Scientist: The target is a bacterial dTTP/UTP pyrophosphatase, an enzyme that hydrolyses those nucleotides, and the site is a largely helical patch on its surface. The binder is a nanobody.

Target sequence: MIRQNECVDKRLVLASESPRRKRLLAQLGVTFDVRVPSVDESQQINEQPEEYATRISSAKAHAVTGDVVLGADTCVSLNGTIFGKPSDLDHAEVILKELSGKTHQVITGIAVQFGDHLLSEVVKTDVEFVELDQTVIDWYLSLGESLDKAGAYGLQGPGGAFVNAIRGSHSNVIGLPLVETANLLRVAGIDLMHSGRSGRR

Starting nanobody: QVQLVESGGGLVQPGGSLRLSCAASGFTFSDYWMNWYRQVPGQGLEWVTSISTGGTTYYADSVKGRFTVSRDNPKSTVSLQMNSLKPEDTGVYYCMALRVYPVIQLHWGQGTQVTVSS

A model of the two together, with the target as the first chain:
């Protein structure tokens, strides 16, 4: 028998500094707080993209206190090489040249910590780029949109024109796979129907 | 067919103002980002400003607060108001049209000379 006081008022915390994840999570109509986690995001030797995304998302969820804590980490991978956030515009240029005309993966780890439990999932989405000539790359870099994004581009905004095809979750490419996130939050006791006050009418 | 024609350049004293205009024809103007670049003597082509299809503006640090880009979609024109001009703003100013979605397409104008000198 489920007791009345166990799940109804649990507070969700998003352990992230990403404005894109905040906006995406808000689309589920849930109420949540945002806390910025302090986590070493360095890749370990020979770590595969899926292992990396799992480890970092879990670490973020553990770095923040809360009733239910959501951590996520998104990386861009081509042939097993992880492309993180560029260190500068020259690095962003190198990344965009590497991705040009190829299909890469966007890989997000999601982790939900509640009580002494951790739920974890990895979501992969294929993204096909058109060929990018140097003028288009230079133009895009000038806009200042590259430095805070894994892979040096964002699907929302002008970088979306680089994307010829997406096979998988569009929200995953933006930074948070909403179908999978909603499922894990429900298992963790977040009632999406009650939290939907801000998304109604 | 496709044309971008810049106008409004000229000679101006430091601290003065100019307004550049770029008239577009041969394509659907409202689908394009409009951009201003300049060729500064002794340097390569430099991005100055952009305005999106929806009117969001972006500026190089060197021109922020002095230059204002605007677009008039019914007239198929983009304009650049340049205030507080400096000698280092001297150059040939080009407009460039870029369609980002669904397919990248790019058109350049022929340029207009701006000279800032005493």

How do the two meet?

Colleague: Every structure and binding effect here is a computed prediction, with no measurement behind it. Numbering runs sequentially along each chain, without an antibody scheme. The target's Trp139 lies against the binder's Trp33, Leu98 and Val100 and forms a hydrogen bond with its Asn35. Nearby, the binder's framework Trp47 rests on target Ser142 and Leu143. Each step is compared with the best design so far, which we call the reference.

Scientist: Take asparagine in place of Val100 and threonine in place of Leu106, both in the binder's CDR3 loop. The valine touches target Trp139 and Ala161, the leucine Thr135. What happens?

Colleague: The variant is predicted to bind more weakly and has no reliable pose. Both changes add polarity where nonpolar side chains meet the target, which may be costly, but their effects can't be separated.

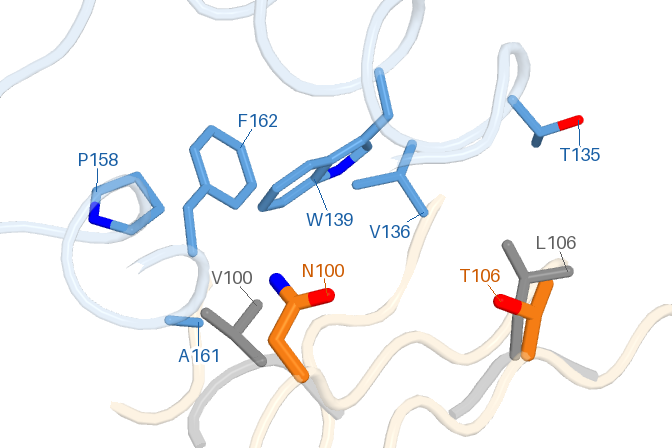
Asparagine in place of Val100 and threonine in place of Leu106, overlaid on the reference pose, with old side chains gray, new ones orange and target residues, including Thr135, Trp139 and Ala161, blue. Here and below, any dashes link polar atoms that lie close in one sampled model; the text follows the consensus of the predictions, so the two can differ.

Scientist: What about only serine in place of Val100, against the same target Trp139 and Ala161?

Colleague: The modelled interaction gets weaker. The new contacts are uncertain, but a small hydroxyl side chain probably covers the tryptophan ring less well than valine does.

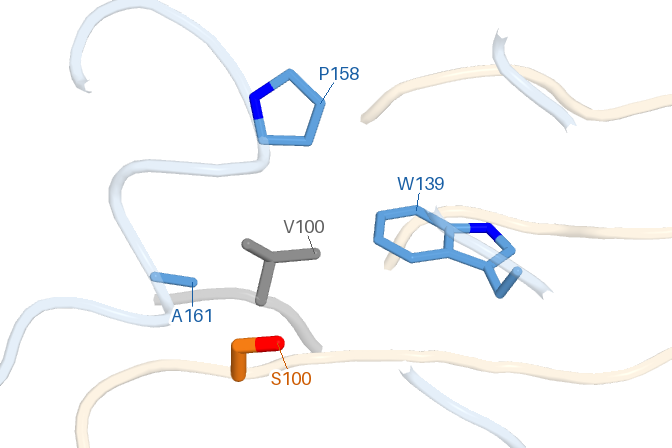
Serine in place of Val100, laid onto the reference pose near target Trp139, Pro158 and Ala161.

Scientist: In CDR2, the binder's Tyr58 leans on target Leu143. How does serine in place of Tyr58 fare?

Colleague: It is predicted to diminish binding. No clear arrangement emerges, though serine is plausibly too short to reach the surface that the ring covers.

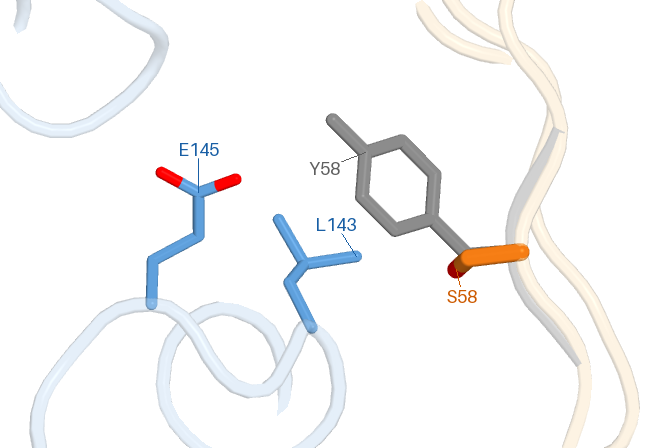
Serine in place of Tyr58, overlaid on the reference pose beside target Leu143 and Glu145.

Scientist: And phenylalanine in place of Tyr58, at that same contact with target Leu143?

Colleague: Predicted binding is weaker, and the binder's placement is unsure. Phenylalanine keeps the ring and lacks only the hydroxyl, so tyrosine may need both. The contact with leucine doesn't explain why the hydroxyl would matter.

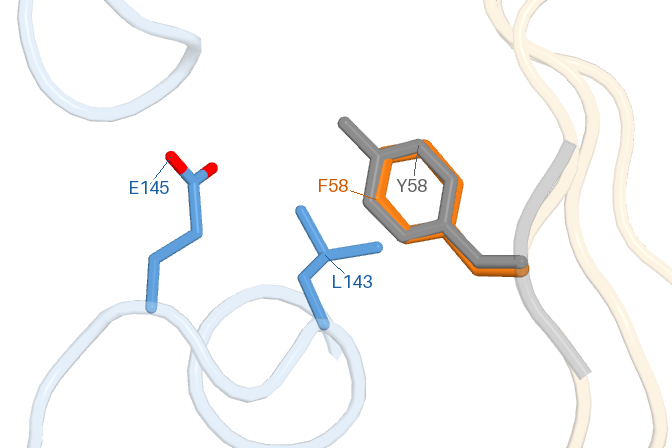
Phenylalanine in place of Tyr58, with target Leu143 and Glu145.

Scientist: Next is methionine in place of Ser50 with valine in place of Leu106. The CDR2 serine only grazes target Trp139 and Leu143, while the leucine meets Thr135.

Colleague: This pair is expected to bind more weakly, with no dependable geometry. Methionine might crowd the interface, or the shorter valine might lose its reach to the threonine.

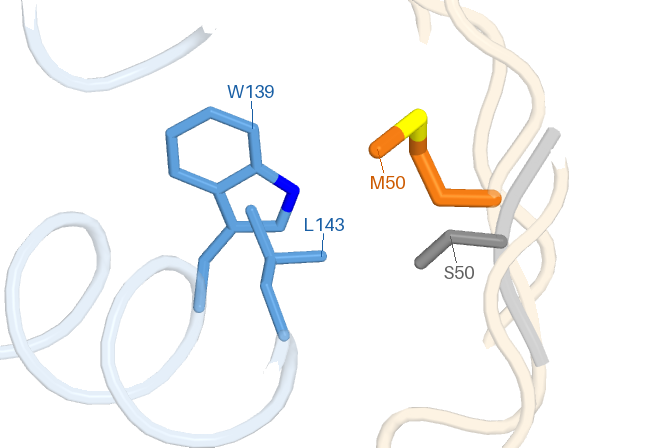
Methionine in place of Ser50, near target Trp139 and Leu143.

Scientist: Consider glutamine in place of Asn35 and valine in place of Ile104. The CDR1 asparagine hydrogen-bonds to target Trp139, and the CDR3 isoleucine sits against Val136.

Colleague: Together they weaken the modelled interaction and leave the pose unresolved. Glutamine's extra methylene could misalign the hydrogen bond, although trimming the isoleucine could also contribute.

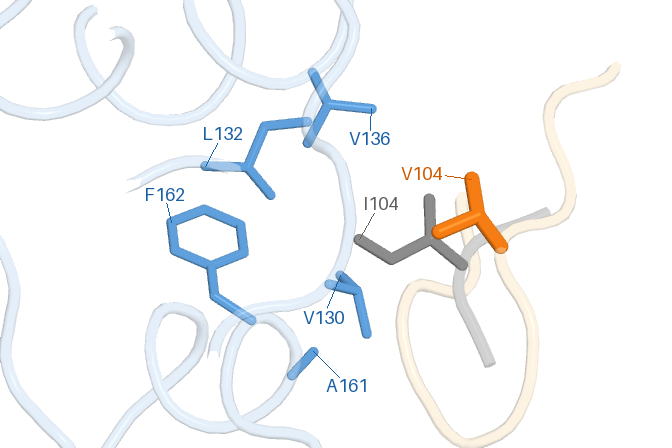
Valine in place of Ile104, laid onto the reference pose among target residues including Val130, Val136 and Phe162.

Scientist: How about phenylalanine in place of both Trp33 and Leu98? The CDR1 tryptophan spans target Trp139, Leu143 and Pro158, and the CDR3 leucine touches Trp139.

Colleague: That step is predicted to diminish binding. Without a trustworthy structure, I can only infer that a smaller ring at one position, a bulkier group at the other, or both, spoil the fit.

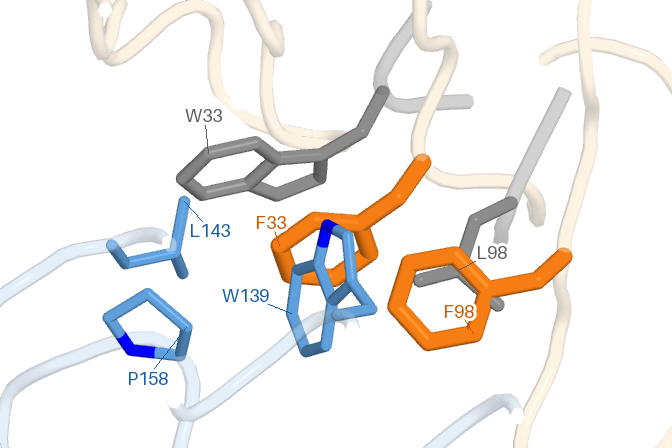
Phenylalanine in place of Trp33 and Leu98, with target Trp139, Leu143 and Pro158.

Scientist: Suppose the only change is lysine in place of Trp33, over that same target patch.

Colleague: The nanobody is predicted to bind more weakly and can't be placed with confidence. A flexible, charged chain is probably a poor substitute for a broad ring on such a nonpolar surface.

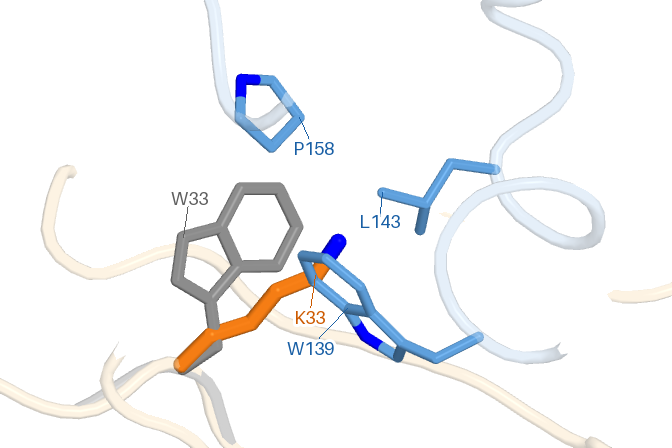
Lysine in place of Trp33, overlaid on the reference pose by target Trp139, Leu143 and Pro158.

Scientist: Now aspartate in place of Asn35 and threonine in place of Leu98. Both original binder residues contact target Trp139.

Colleague: The computed interaction gets weaker, so the starting design is still the reference. The contacts are undetermined. Burying a charge beside the tryptophan could be unfavorable, as could losing leucine's nonpolar surface.

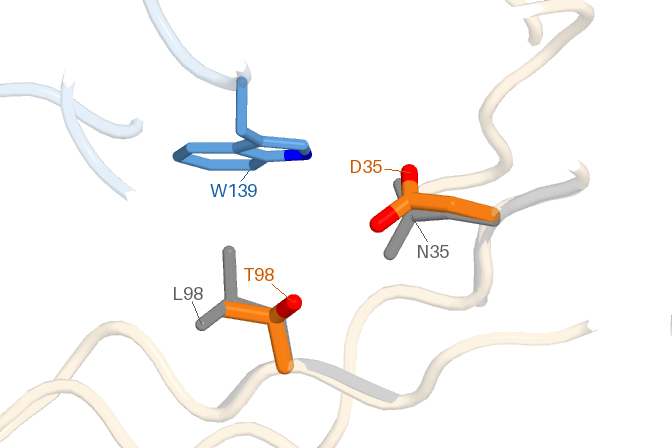
Threonine in place of Leu98 and aspartate in place of Asn35, laid onto the reference pose around target Trp139.

Scientist: What does phenylalanine in place of Leu98 do alone, where the leucine meets target Trp139?

Colleague: It lowers predicted binding even with the binder's Trp33 intact. No firm pose results, but being hydrophobic seems insufficient here, and a rigid ring may be the wrong shape for the space.

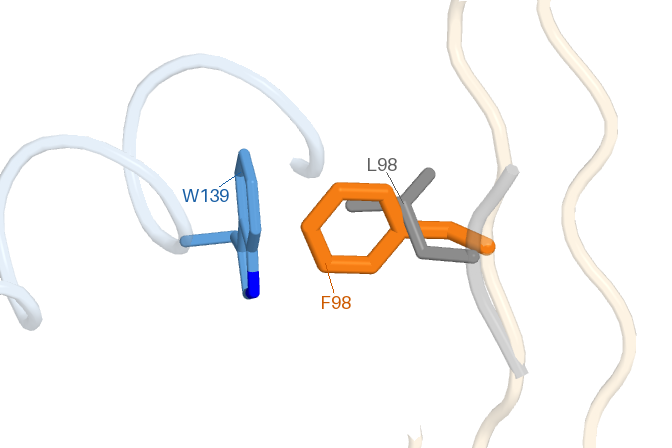
Phenylalanine in place of Leu98, overlaid on the reference pose next to target Trp139.

Scientist: Then take isoleucine in place of both Leu98 and Val100. Each original residue touches target Trp139, and the valine also reaches Ala161.

Colleague: This design is predicted to bind far more tightly and becomes the reference. Its Ile98 lies against target Val136 as well as Trp139, while its Ile100 keeps Trp139 but gives up Ala161.

Elsewhere in the binder, Trp33 picks up target Ala161, framework Tyr37 gains a hydrogen bond to target Ser142, and Met96 meets target Trp139. Isoleucine branches closer to the backbone than leucine and is larger than valine, so the pair may seat the whole binding face more snugly. Neither change can take the credit alone.

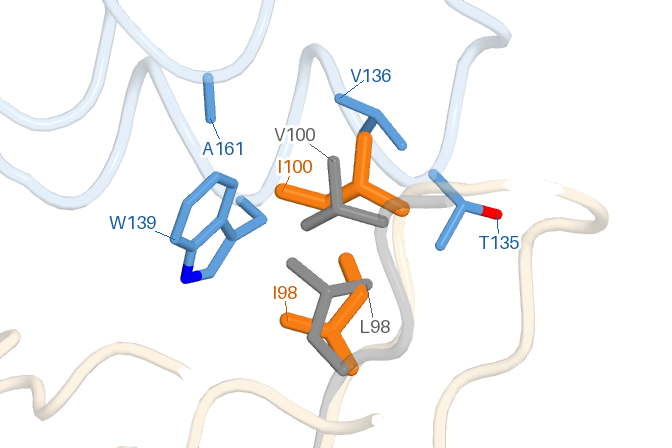
Isoleucine in place of Leu98 and Val100, with the old binder laid onto the new pose near target Thr135, Val136, Trp139 and Ala161.

Scientist: With both isoleucines carried forward, what about tyrosine in place of Asn35 and proline in place of Ile100? The asparagine hydrogen-bonds to target Trp139, and the isoleucine rests against it.

Colleague: The modelled interaction gets much weaker, with no credible pose. Tyrosine may be too large for the asparagine's space, and proline may distort CDR3.

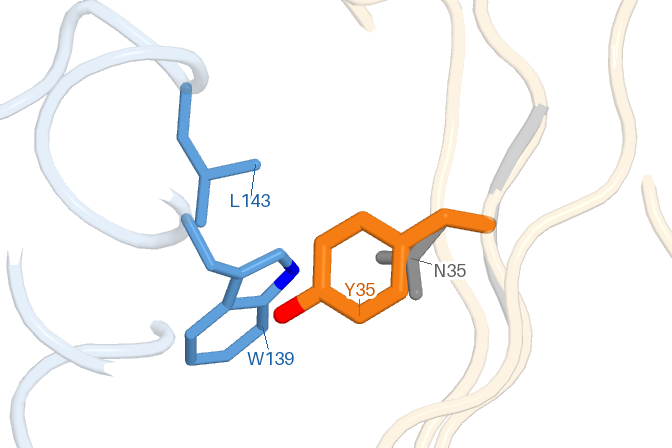
Tyrosine in place of Asn35, overlaid on the reference pose with target Trp139 and Leu143.

Scientist: In this reference, the binder's Tyr58 lies on target Gly157 and Pro158. What follows from valine in place of Tyr58?

Colleague: Predicted binding falls sharply, and where valine would sit is unclear. A flat ring suits the exposed backbone of glycine and the ring of proline, and a short, branched side chain probably can't cover them.

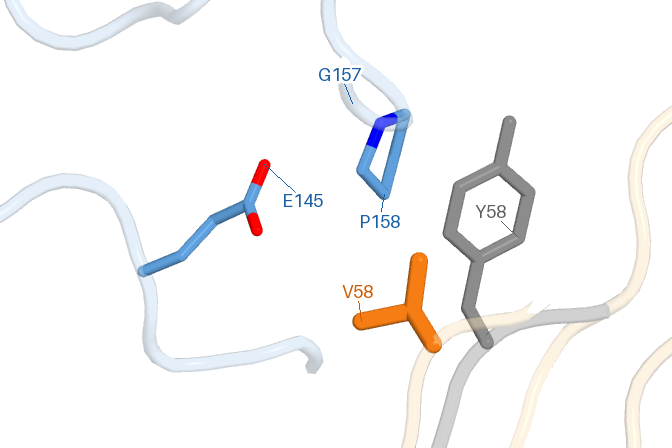
Valine in place of Tyr58, near target Glu145, Gly157 and Pro158.

Scientist: In CDR3, consider glutamate in place of Gln105 and glutamine in place of Leu106. Gln105 has no consistent partner on the target, while Leu106 touches its Thr135.

Colleague: The variant is predicted to bind far more weakly, and its contacts can't be assigned. Losing nonpolar contact with the threonine is one possible cause, and the added negative charge is another.

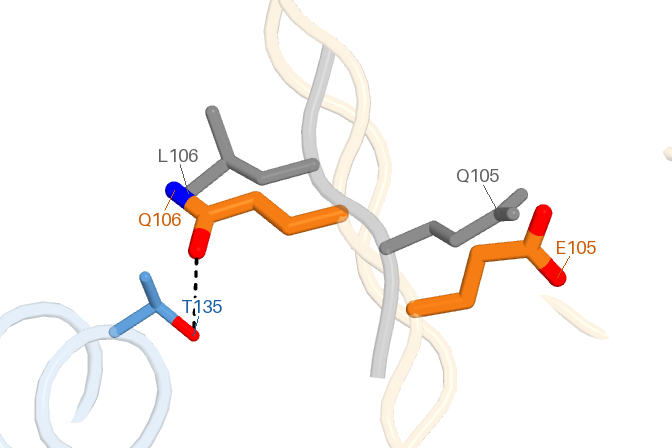
Glutamine in place of Leu106 and glutamate in place of Gln105, beside target Thr135.

Scientist: And proline in place of Trp33 with phenylalanine in place of Leu106? The tryptophan now covers target Trp139, Pro158 and Ala161, and the leucine still meets Thr135.

Colleague: Those changes are predicted to diminish binding greatly, leaving no settled arrangement. Proline removes a broad aromatic surface and constrains the backbone, which seems a likely cause, though the phenylalanine may share the blame.

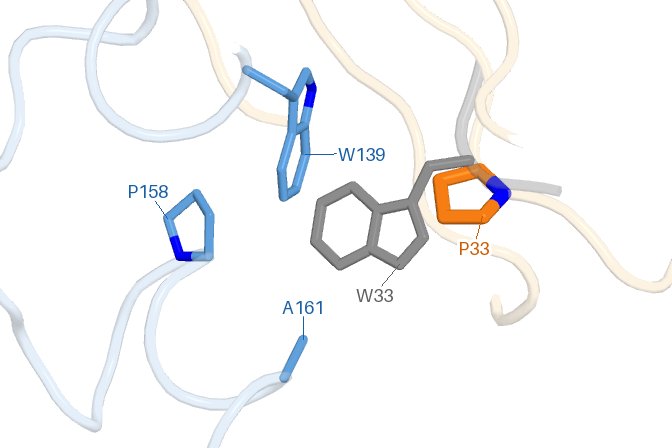
Proline in place of Trp33, laid onto the reference pose by target Trp139, Pro158 and Ala161.

Scientist: What about alanine in place of Ile104? In the reference, that CDR3 isoleucine touches target Asp133, Thr135 and Val136.

Colleague: The modelled interaction gets much stronger, and the change is kept. The binder's Ala104 touches only target Asp133, but now makes a backbone hydrogen bond to it, and the binder's Ile98 gains contact with target Thr135. The small side chain may let the loop's backbone approach more closely. The earlier valine here retains a branch and comes with another change on a different reference, so it doesn't test that idea.

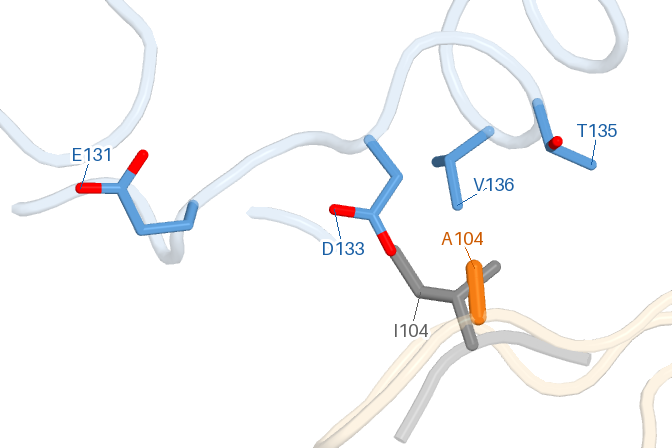
Alanine in place of Ile104, with target Glu131, Asp133, Thr135 and Val136.

Scientist: Which design comes out best overall?

Colleague: The one with isoleucine in place of both Leu98 and Val100, and alanine in place of Ile104. It is predicted to bind far more tightly than the start, and its interface is modelled with confidence.

Final nanobody: QVQLVESGGGLVQPGGSLRLSCAASGFTFSDYWMNWYRQVPGQGLEWVTSISTGGTTYYADSVKGRFTVSRDNPKSTVSLQMNSLKPEDTGVYYCMAIRIYPVAQLHWGQGTQVTVSS

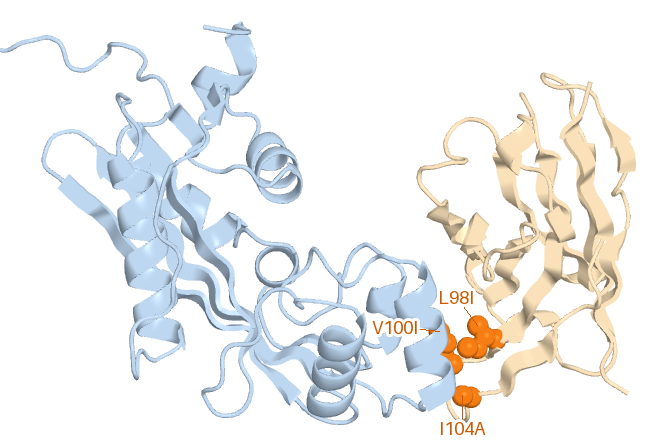
The whole final complex, with the target pale blue, the binder pale orange and the side chains that differ from the start as orange spheres.

Scientist: So what does this target want from a binder?

Colleague: The predictions favor a closely fitted nonpolar surround for target Trp139, built from the binder's Trp33, Met96, Ile98 and Ile100, with both isoleucines also reaching target Val136. They favor tyrosine at binder position 58, over target Gly157 and Pro158, and a small alanine at 104, whose backbone bonds to target Asp133.

The best model also has hydrogen bonds from binder Asn35 to target Trp139 and from binder Tyr37 to target Ser142. Binder Trp47 covers target Leu143, and binder Leu106 covers target Thr135, though no step isolates these roles.

The predictions argue against lysine at binder position 33, serine at 100, phenylalanine at 98, and serine, valine or phenylalanine at 58. Replacing Asn35 or Leu106 also looks risky, but that evidence comes only from paired changes. Around the target's tryptophan, shape appears to matter along with hydrophobicity.